The starting design was a nanobody set against a DUF6966 domain-containing protein from Bacteroidota. Every structure and outcome described here was predicted by computer, and none was measured in an experiment.

Target sequence: MTELQDKLIEELQNLTDLLDKYDVKNWSLTFSKIQKMIDNGDKRGIDSLKNVRGGMGSFTDLVICQINGHRIMKNEEDYANTELIRLGNLVFNTADKLNREINKNSA

Starting nanobody: QVQLQESGGGLVQPGGSLRLSCAASGSVSSILVIGWYRQPPGKQREWVATIDDDDEIYYADSVKGRFAISRDNAKNTVYLQMNDLKPEDTAVYYCNAITLGGQSWGQGTQVTVSS

The two are predicted to dock like this:
């Protein structure tokens, strides 16, 4: 339980650091707020991670690029988006594991 | 769900000012971040300004010093004060909120800066 929480907090920090690097403020702030919720044991943070994954304009639709107005050089776009996908998947996979552990304890 | 409605757009001369409003309704206590995007003619939507639930404020470099975001919690309304407007500020301005339940967009308000 605590190990998965610590892992998720670290993964969220890595994700927010990437987003801050390219000045993607709305999402970096969102994940920072979610990180604080999880650090405080507020389970709404896990639900929020599930809720930002889908739908139009969701996190999984995010592309970091100059055309979308982000502070990035053209030659950095492939790296940044590869990292965005990787770090996002780490966050979502750990969140899913943590959610299953919470549900197992309530069963 | 959060519903967002923008108002306050219009036609203004270069150097002029406008104040946009974004009224939020519904599950407003779930809002984590709220702010403004804009879509200039023929371009993609771009970020303008953000305020979070701790009143931390951020601006895009292109608007710093000219635009000010603020919030009235009693009215559940976020404002964008736009000063020293330039032709390149011409765009549809959208309010955007990220909540515990996902993301919401307003329908947009047109700002046109022209002589």
């Amino acid at each position: 339980m605590t190990e998965l929480q610590d892992k998720l907090i670290e993964e969220l920090q890595n994700l927010t650091d990437l987003l801050d690097k390219y000045d993607v403020k709305n999402w970096s702030l969102t994940f920072s707020k979610i990180q604080k919720m999880i650090d405080n044991g507020d389970k709404r943070g896990i639900d929020s991670l599930k809720n930002v994954r889908g739908g139009m304009g969701s996190f999984t639709d995010l592309v970091i690029c100059q055309i979308n107005g982000h502070r990035i050089m053209k030659n950095e776009e492939d790296y940044a988006n590869t990292e965005l996908i990787r770090l996002g998947n780490l966050v979502f996979n750990t969140a899913d594991k943590l959610n299953r552990e919470i549900n197992k304890n309530s069963a | 769900q959060v519903q967002l409605q923008e108002s306050g757009g219009g036609l203004v001369q270069p150097g002029g000012s406008l104040r946009l409003s974004c009224a939020a309704s519904g599950s407003v206590s779930s809002i984590l971040v709220i702010g403004w995007y804009r879509q200039p003619p023929g371009k993609q939507r771009e970020w303008v300004a953000t305020i979070d639930d701790d009143d931390e404020i951020y601006y895009a470099d292109s608007v710093k010093g000219r635009f000010a975001i603020s919030r009235d919690n009693a009215k559940n309304t976020v404002y964008l004060q736009m000063n020293d407007l330039k032709p390149e500020d011409t765009a549809v301005y959208y309010c955007n909120a990220i909540t515990l339940g996902g993301q919401s967009w307003g329908q947009g308000t047109q700002v046109t800066v022209s002589s």

Residues are numbered sequentially along each chain, not by an antibody scheme. The nanobody lay against the target helix bearing Lys25 to Lys33. Its Tyr37, Thr50 and Asn96 hydrogen-bonded to the target's Asn26, while Asp52, Asp53 and Asp54 in CDR2 formed salt bridges with the target's Lys33. CDR3 reached the target's Asn51 and Gly57, and the framework touched Lys25, Ile67 and Arg71. Each mutant was made from the best design so far, the parent, and compared with it.

The first mutant combined D53R and L100S. Asp53 had paired with the target's Lys33, while Leu100 had rested on the target's Met37 and Arg44 and made a backbone hydrogen bond to Asn51. Predicted binding was sharply reduced, and the model could not place the mutant reliably. Arginine may have repelled the lysine, and serine offered little surface for packing.

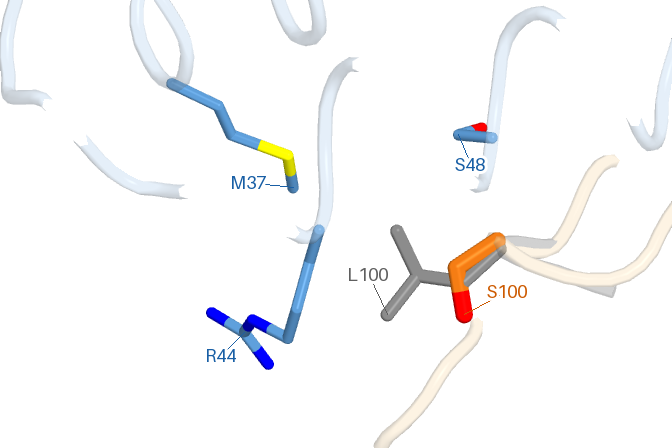
L100S near target Met37, Arg44 and Ser48, with the mutant laid onto the parent's pose, the old side chain gray, the new one orange and target residues blue. The close-ups each come from a single predicted structure, whose polar contacts are dashed; the discussion ignores those that don't recur across predictions.

Next came V33H in CDR1 and D54Y in CDR2. Valine had touched the target's Leu29, and aspartate had paired with Lys33. This mutant came out far behind in the prediction, with no dependable pose. A bulky, polar histidine may have fitted poorly against the helix, and tyrosine removed a charge complementary to the lysine.

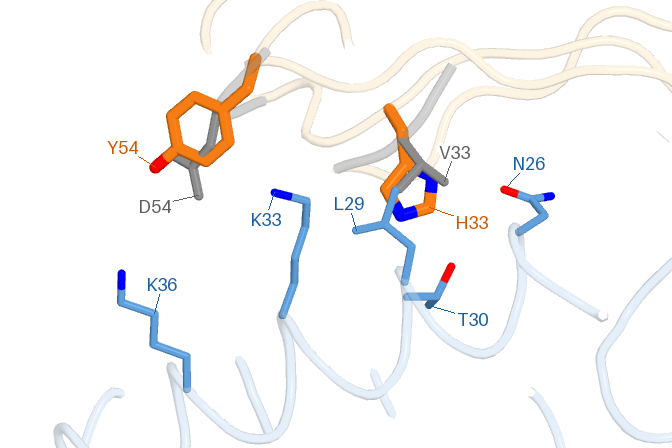
V33H and D54Y with target Asn26, Leu29, Thr30, Lys33 and Lys36.

L100E and Q103E put acids into CDR3, replacing the leucine beside the target's Met37, Arg44 and Asn51 and a glutamine that bonded to the backbone of Gly57. The pair was predicted to boost binding greatly and became the parent. The pose shifted: Glu100 lay against Asn51, while Glu103 touched and hydrogen-bonded to the target's Trp27 and made a backbone-to-backbone bond with Gly57. The binder's Tyr37 now bonded to the backbone of Lys25 and Asn26. Carboxylates accept hydrogen bonds well from a tryptophan's ring NH, which may explain the gain, though neither edit was tested alone.

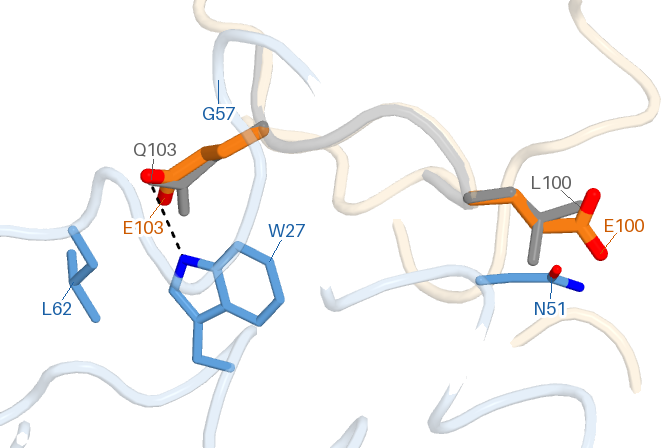
L100E and Q103E with target Trp27, Asn51, Gly57 and Leu62, the old binder laid onto the new pose.

L32F enlarged a CDR1 residue that grazed the target's Thr30 and Val52, and Y58G removed a CDR2 ring that lay on Leu29. Together they were expected to hurt badly. No trustworthy pose emerged. Glycine probably left the target's leucine uncovered, and phenylalanine may have been too bulky.

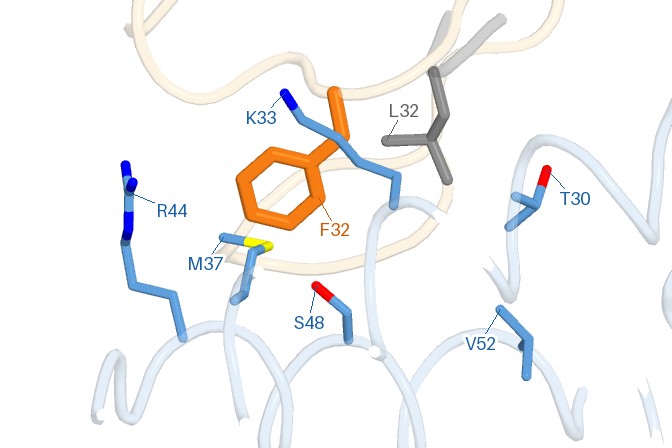
L32F with target Thr30, Lys33, Met37 and Val52.

The following mutant carried D54L and N96V. Asp54 had paired with the target's Lys33, and Asn96 in CDR3 had bonded to Asn26 through both backbone and side chain. Predicted binding fell steeply. Leu54 found no lasting contact, and Val96 kept only the backbone bond. Losing polar partners for the target's lysine and asparagine was the likely cost.

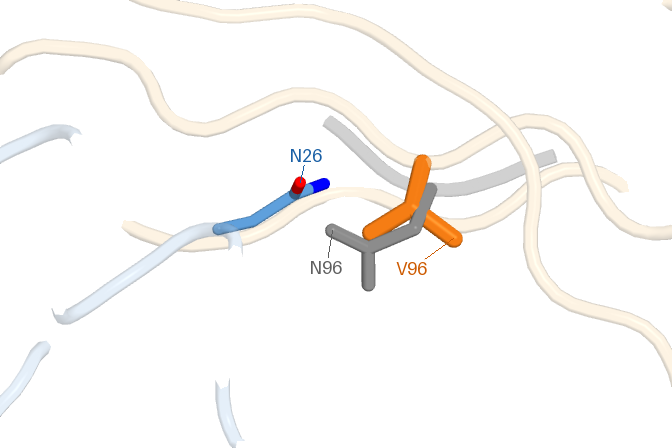
N96V beside target Asn26.

With L32S and Y58H, smaller side chains replaced the leucine near the target's Thr30 and Val52 and the tyrosine on Leu29. The prediction put this mutant far behind. Ser32 only brushed Thr30, His58 still touched Leu29, and the framework's Arg45 lost its bond to the backbone of the target's Asn68. The more polar replacements may have covered the helix less well.

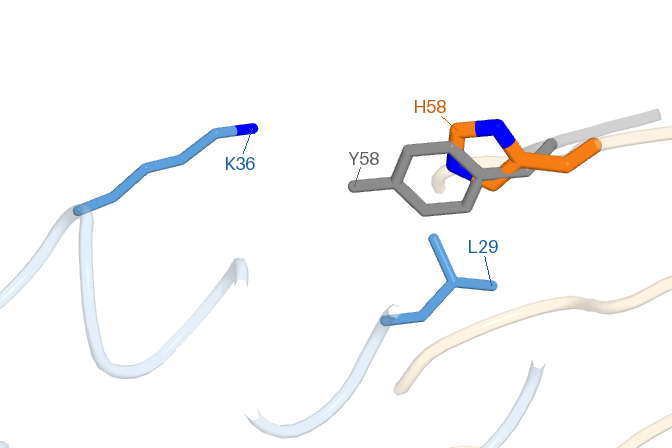
Y58H with target Leu29 and Lys36.

L32I rearranged the branching of that same lightly touching leucine, and E100F replaced the glutamate against the target's Asn51. Predicted binding was improved, and the mutant became the parent. Ile32 settled against the target's Thr30 and Lys33, while Phe100 covered Ser48 as well as Asn51. Added packing at either site could account for the gain, and an acid at position 100 appeared dispensable.

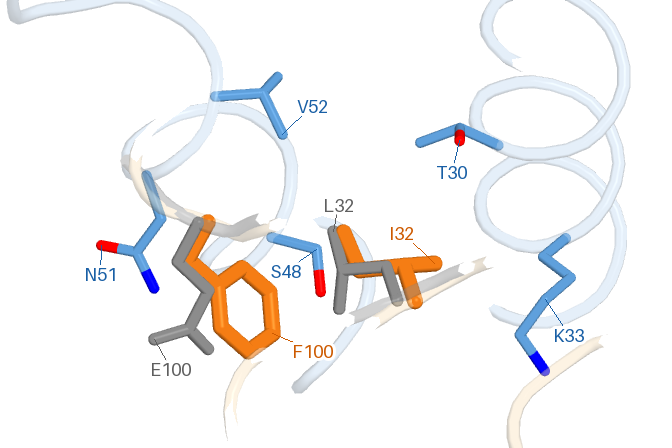
E100F and L32I with target Thr30, Lys33, Ser48, Asn51 and Val52.

I32W and G35S followed, changing the isoleucine on the target's Thr30 and Lys33 and a CDR1 glycine at the edge of Asn26. They were predicted to diminish binding greatly. Trp32 reached further, to the target's Ile34, Met37 and Ser48, while Ser35 still only skimmed Asn26. The bonds around Asn26 rearranged, and the one from the binder's Thr50 disappeared. Extra bulk may have disturbed the fit despite the wider contact.

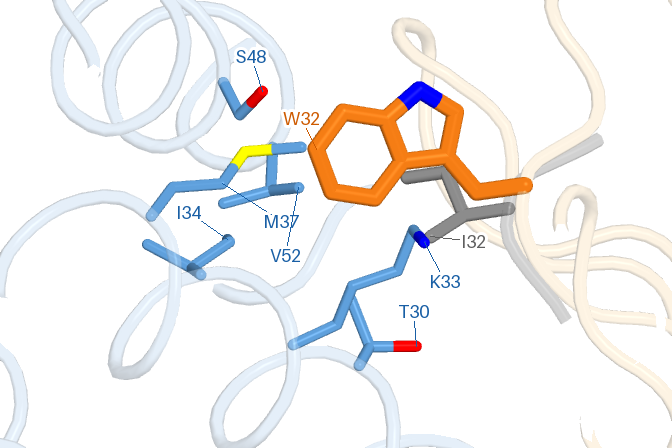
I32W with target Thr30, Lys33, Ile34, Met37 and Ser48.

In CDR2, T50S trimmed a threonine that bonded to the target's Asn26 and touched Leu29, while D52Q neutralized a partner of Lys33. Predicted binding was essentially unchanged, so the parent stayed. Ser50 kept the Asn26 bond, and Gln52 lay against Lys33 and bonded to the backbone of Leu29. These contacts may have offset the salt bridges lost from positions 52 and 54.

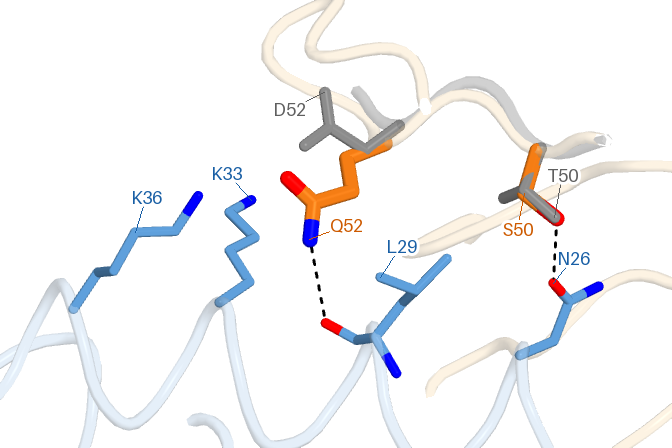
T50S and D52Q with target Asn26, Leu29, Lys33 and Lys36.

V33L lengthened a valine now resting on the target's Asn26, and G102L added a side chain where CDR3 passed lightly over Gly57 and Ser58. The pair was expected to hurt considerably. Leu33 touched Asn26, Leu29 and Thr30, and Leu102 met Gly57, but the binder's Ile32 left Lys33 and Asn96 lost its backbone bond to Asn26. The larger residues may have nudged the binder off the helix.

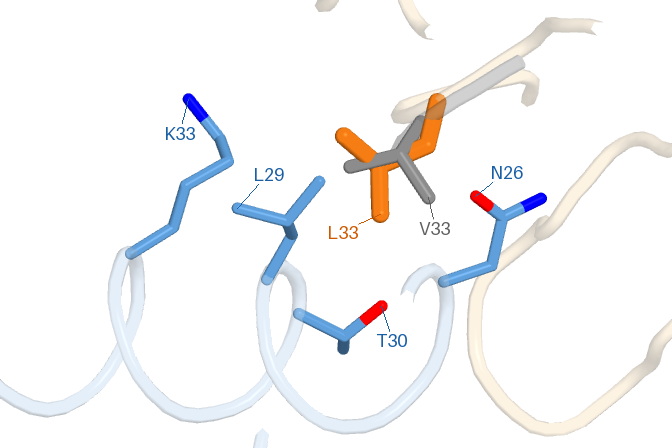
V33L with target Asn26, Leu29, Thr30 and Lys33.

The same valine and glycine, beside the target's Asn26 and its Gly57 loop, were then changed by V33P and G102R. This mutant came out far behind in the prediction. Arg102 bonded to the backbone of the target's Asn51 and Gly54, but Pro33 made no stable contact and Ile32 came away from Thr30 and Lys33. Proline may have distorted CDR1, or position 102 may have needed glycine's small size and flexibility.

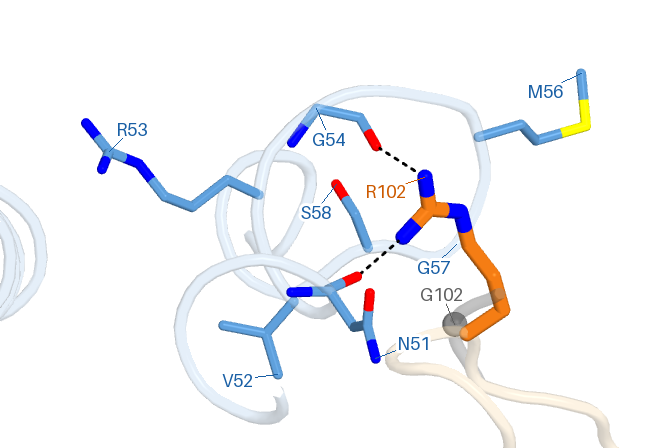
G102R with target Asn51, Gly54, Gly57 and Ser58.

F100E and E103I altered the ring on the target's Ser48 and Asn51 and the glutamate bonded to Trp27 and Gly57. Predicted binding was greatly reduced, and the pose became uncertain. Since Glu100 had been tolerated in an earlier parent, suspicion fell mainly on Ile103, whose side chain could not hydrogen-bond to the tryptophan.

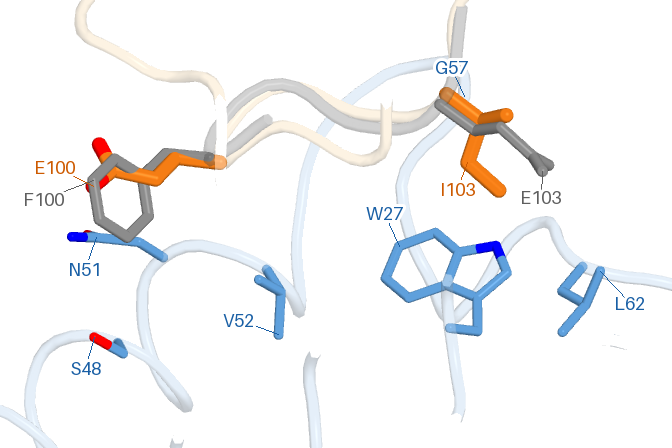
E103I and F100E with target Trp27, Ser48, Asn51 and Gly57, the mutant laid onto the parent's pose.

I32S and I98L each replaced an isoleucine, the first against the target's Thr30 and Lys33, the second in CDR3 against Asn26, Trp27 and Thr30. The edits were predicted to diminish binding severely, and the model settled on no reliable arrangement. Serine probably gave up useful packing, and leucine's different branching may have suited the helix poorly.

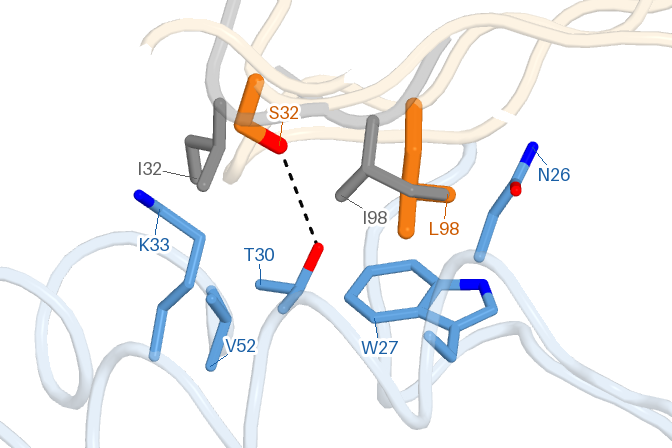
I98L and I32S with target Asn26, Trp27, Thr30 and Lys33.

In CDR3, T99V changed a threonine that grazed the target's Val52, and G101L a glycine close to Met56, Gly57 and Ser58. The mutant came out behind in the prediction. Val99 had no steady partner, Leu101 only skirted the target's Asn51 and the Gly54 to Ser58 stretch, and Phe100 lost Ser48. The leucine may have added bulk without finding a pocket.

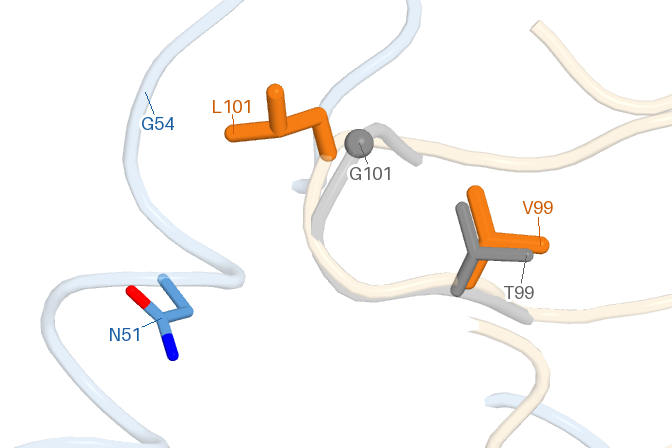
G101L and T99V with target Asn51 and Gly54.

T50N and D54E changed the threonine beside the target's Asn26 and Leu29 and an aspartate paired with Lys33. Although both kept their polar character, predicted binding dropped heavily, with no credible pose. Asparagine may have misplaced the hydrogen bond to Asn26, or glutamate may have been too long.

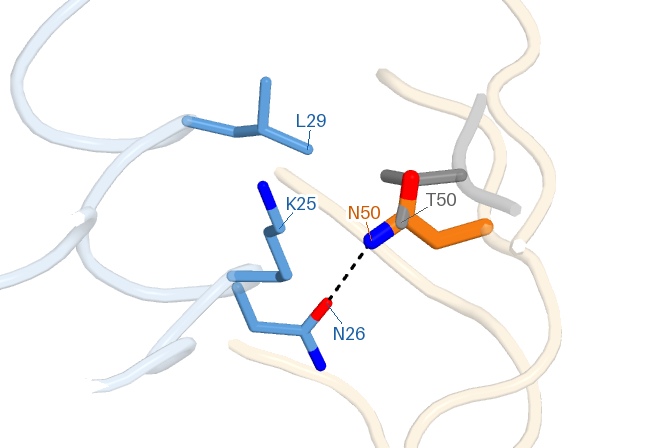
T50N with target Lys25, Asn26 and Leu29.

T50S was then paired with T99F, replacing the threonine on the target's Asn26 and Leu29 and the one near Val52. The combination was expected to help and became the parent. Ser50 kept its bond to Asn26, the binder's Val33 gained contact with Thr30, and Gly101 formed a backbone-to-backbone bond with Asn51, although Phe100 left Ser48. Phe99 itself had no consistent target contact. Because T50S had brought no net gain alongside D52Q, the phenylalanine may have helped indirectly by shaping CDR3, but the contacts did not settle this.

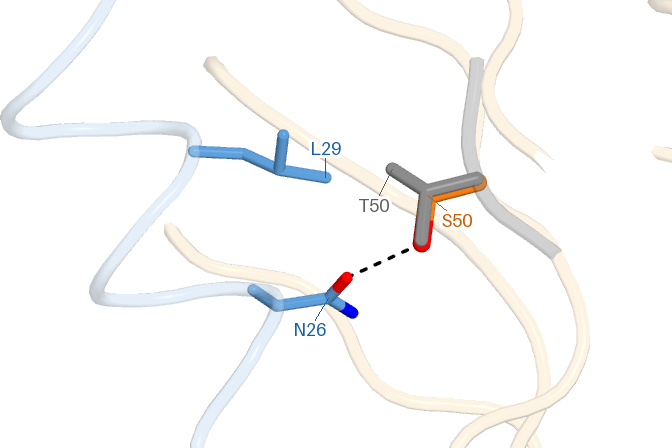
T50S with target Asn26 and Leu29.

That mutant was the best overall, carrying L32I, T50S, T99F, L100F and Q103E. It came out far ahead of the starting design in the prediction, with a confidently modelled interface.

Final nanobody: QVQLQESGGGLVQPGGSLRLSCAASGSVSSIIVIGWYRQPPGKQREWVASIDDDDEIYYADSVKGRFAISRDNAKNTVYLQMNDLKPEDTAVYYCNAIFFGGESWGQGTQVTVSS

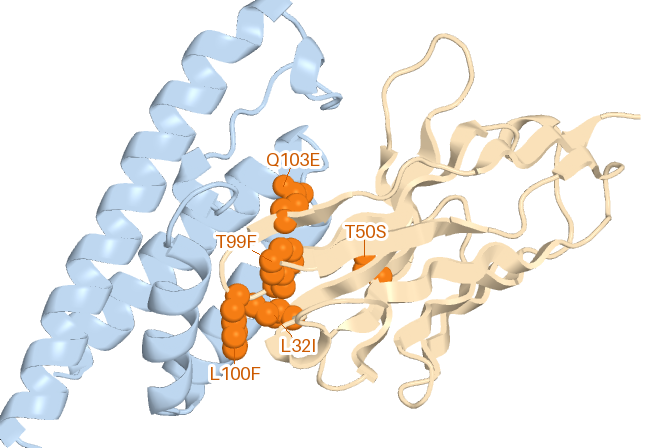
The whole final complex, with the target pale blue, the binder pale orange and side chains that differ from the start shown as orange spheres.

Since edits came in pairs, the lessons for single positions remained inferences. The predictions favored surrounding the target's Asn26 with hydrogen bonds from Tyr37, Asn96 and a small hydroxyl residue at 50. They favored covering the same helix with branched Ile32, Val33 and Ile98, and with Tyr58 over the target's Leu29. Asp53 and Asp54 supplied negative charge for the target's Lys33, while position 52 tolerated glutamine. In CDR3, the preferred arrangement had Glu103 bonded to the target's Trp27 and Gly57, Phe100 against Asn51, Phe99 beside it, and glycines at 101 and 102. The framework's Gln44, Arg45 and Trp47 extended the interface to the target's Asp23, Lys25 and the stretch from Asn68 to Ile72.

The predictions disfavored mutants with a large ring or a serine at 32, replacements for Val33, Asp54 or Tyr58, bulk at the CDR3 glycines, or hydrophobic residues at 96 or 103. Reaching more of the target brought no predicted benefit when the existing fit against its helix was disturbed.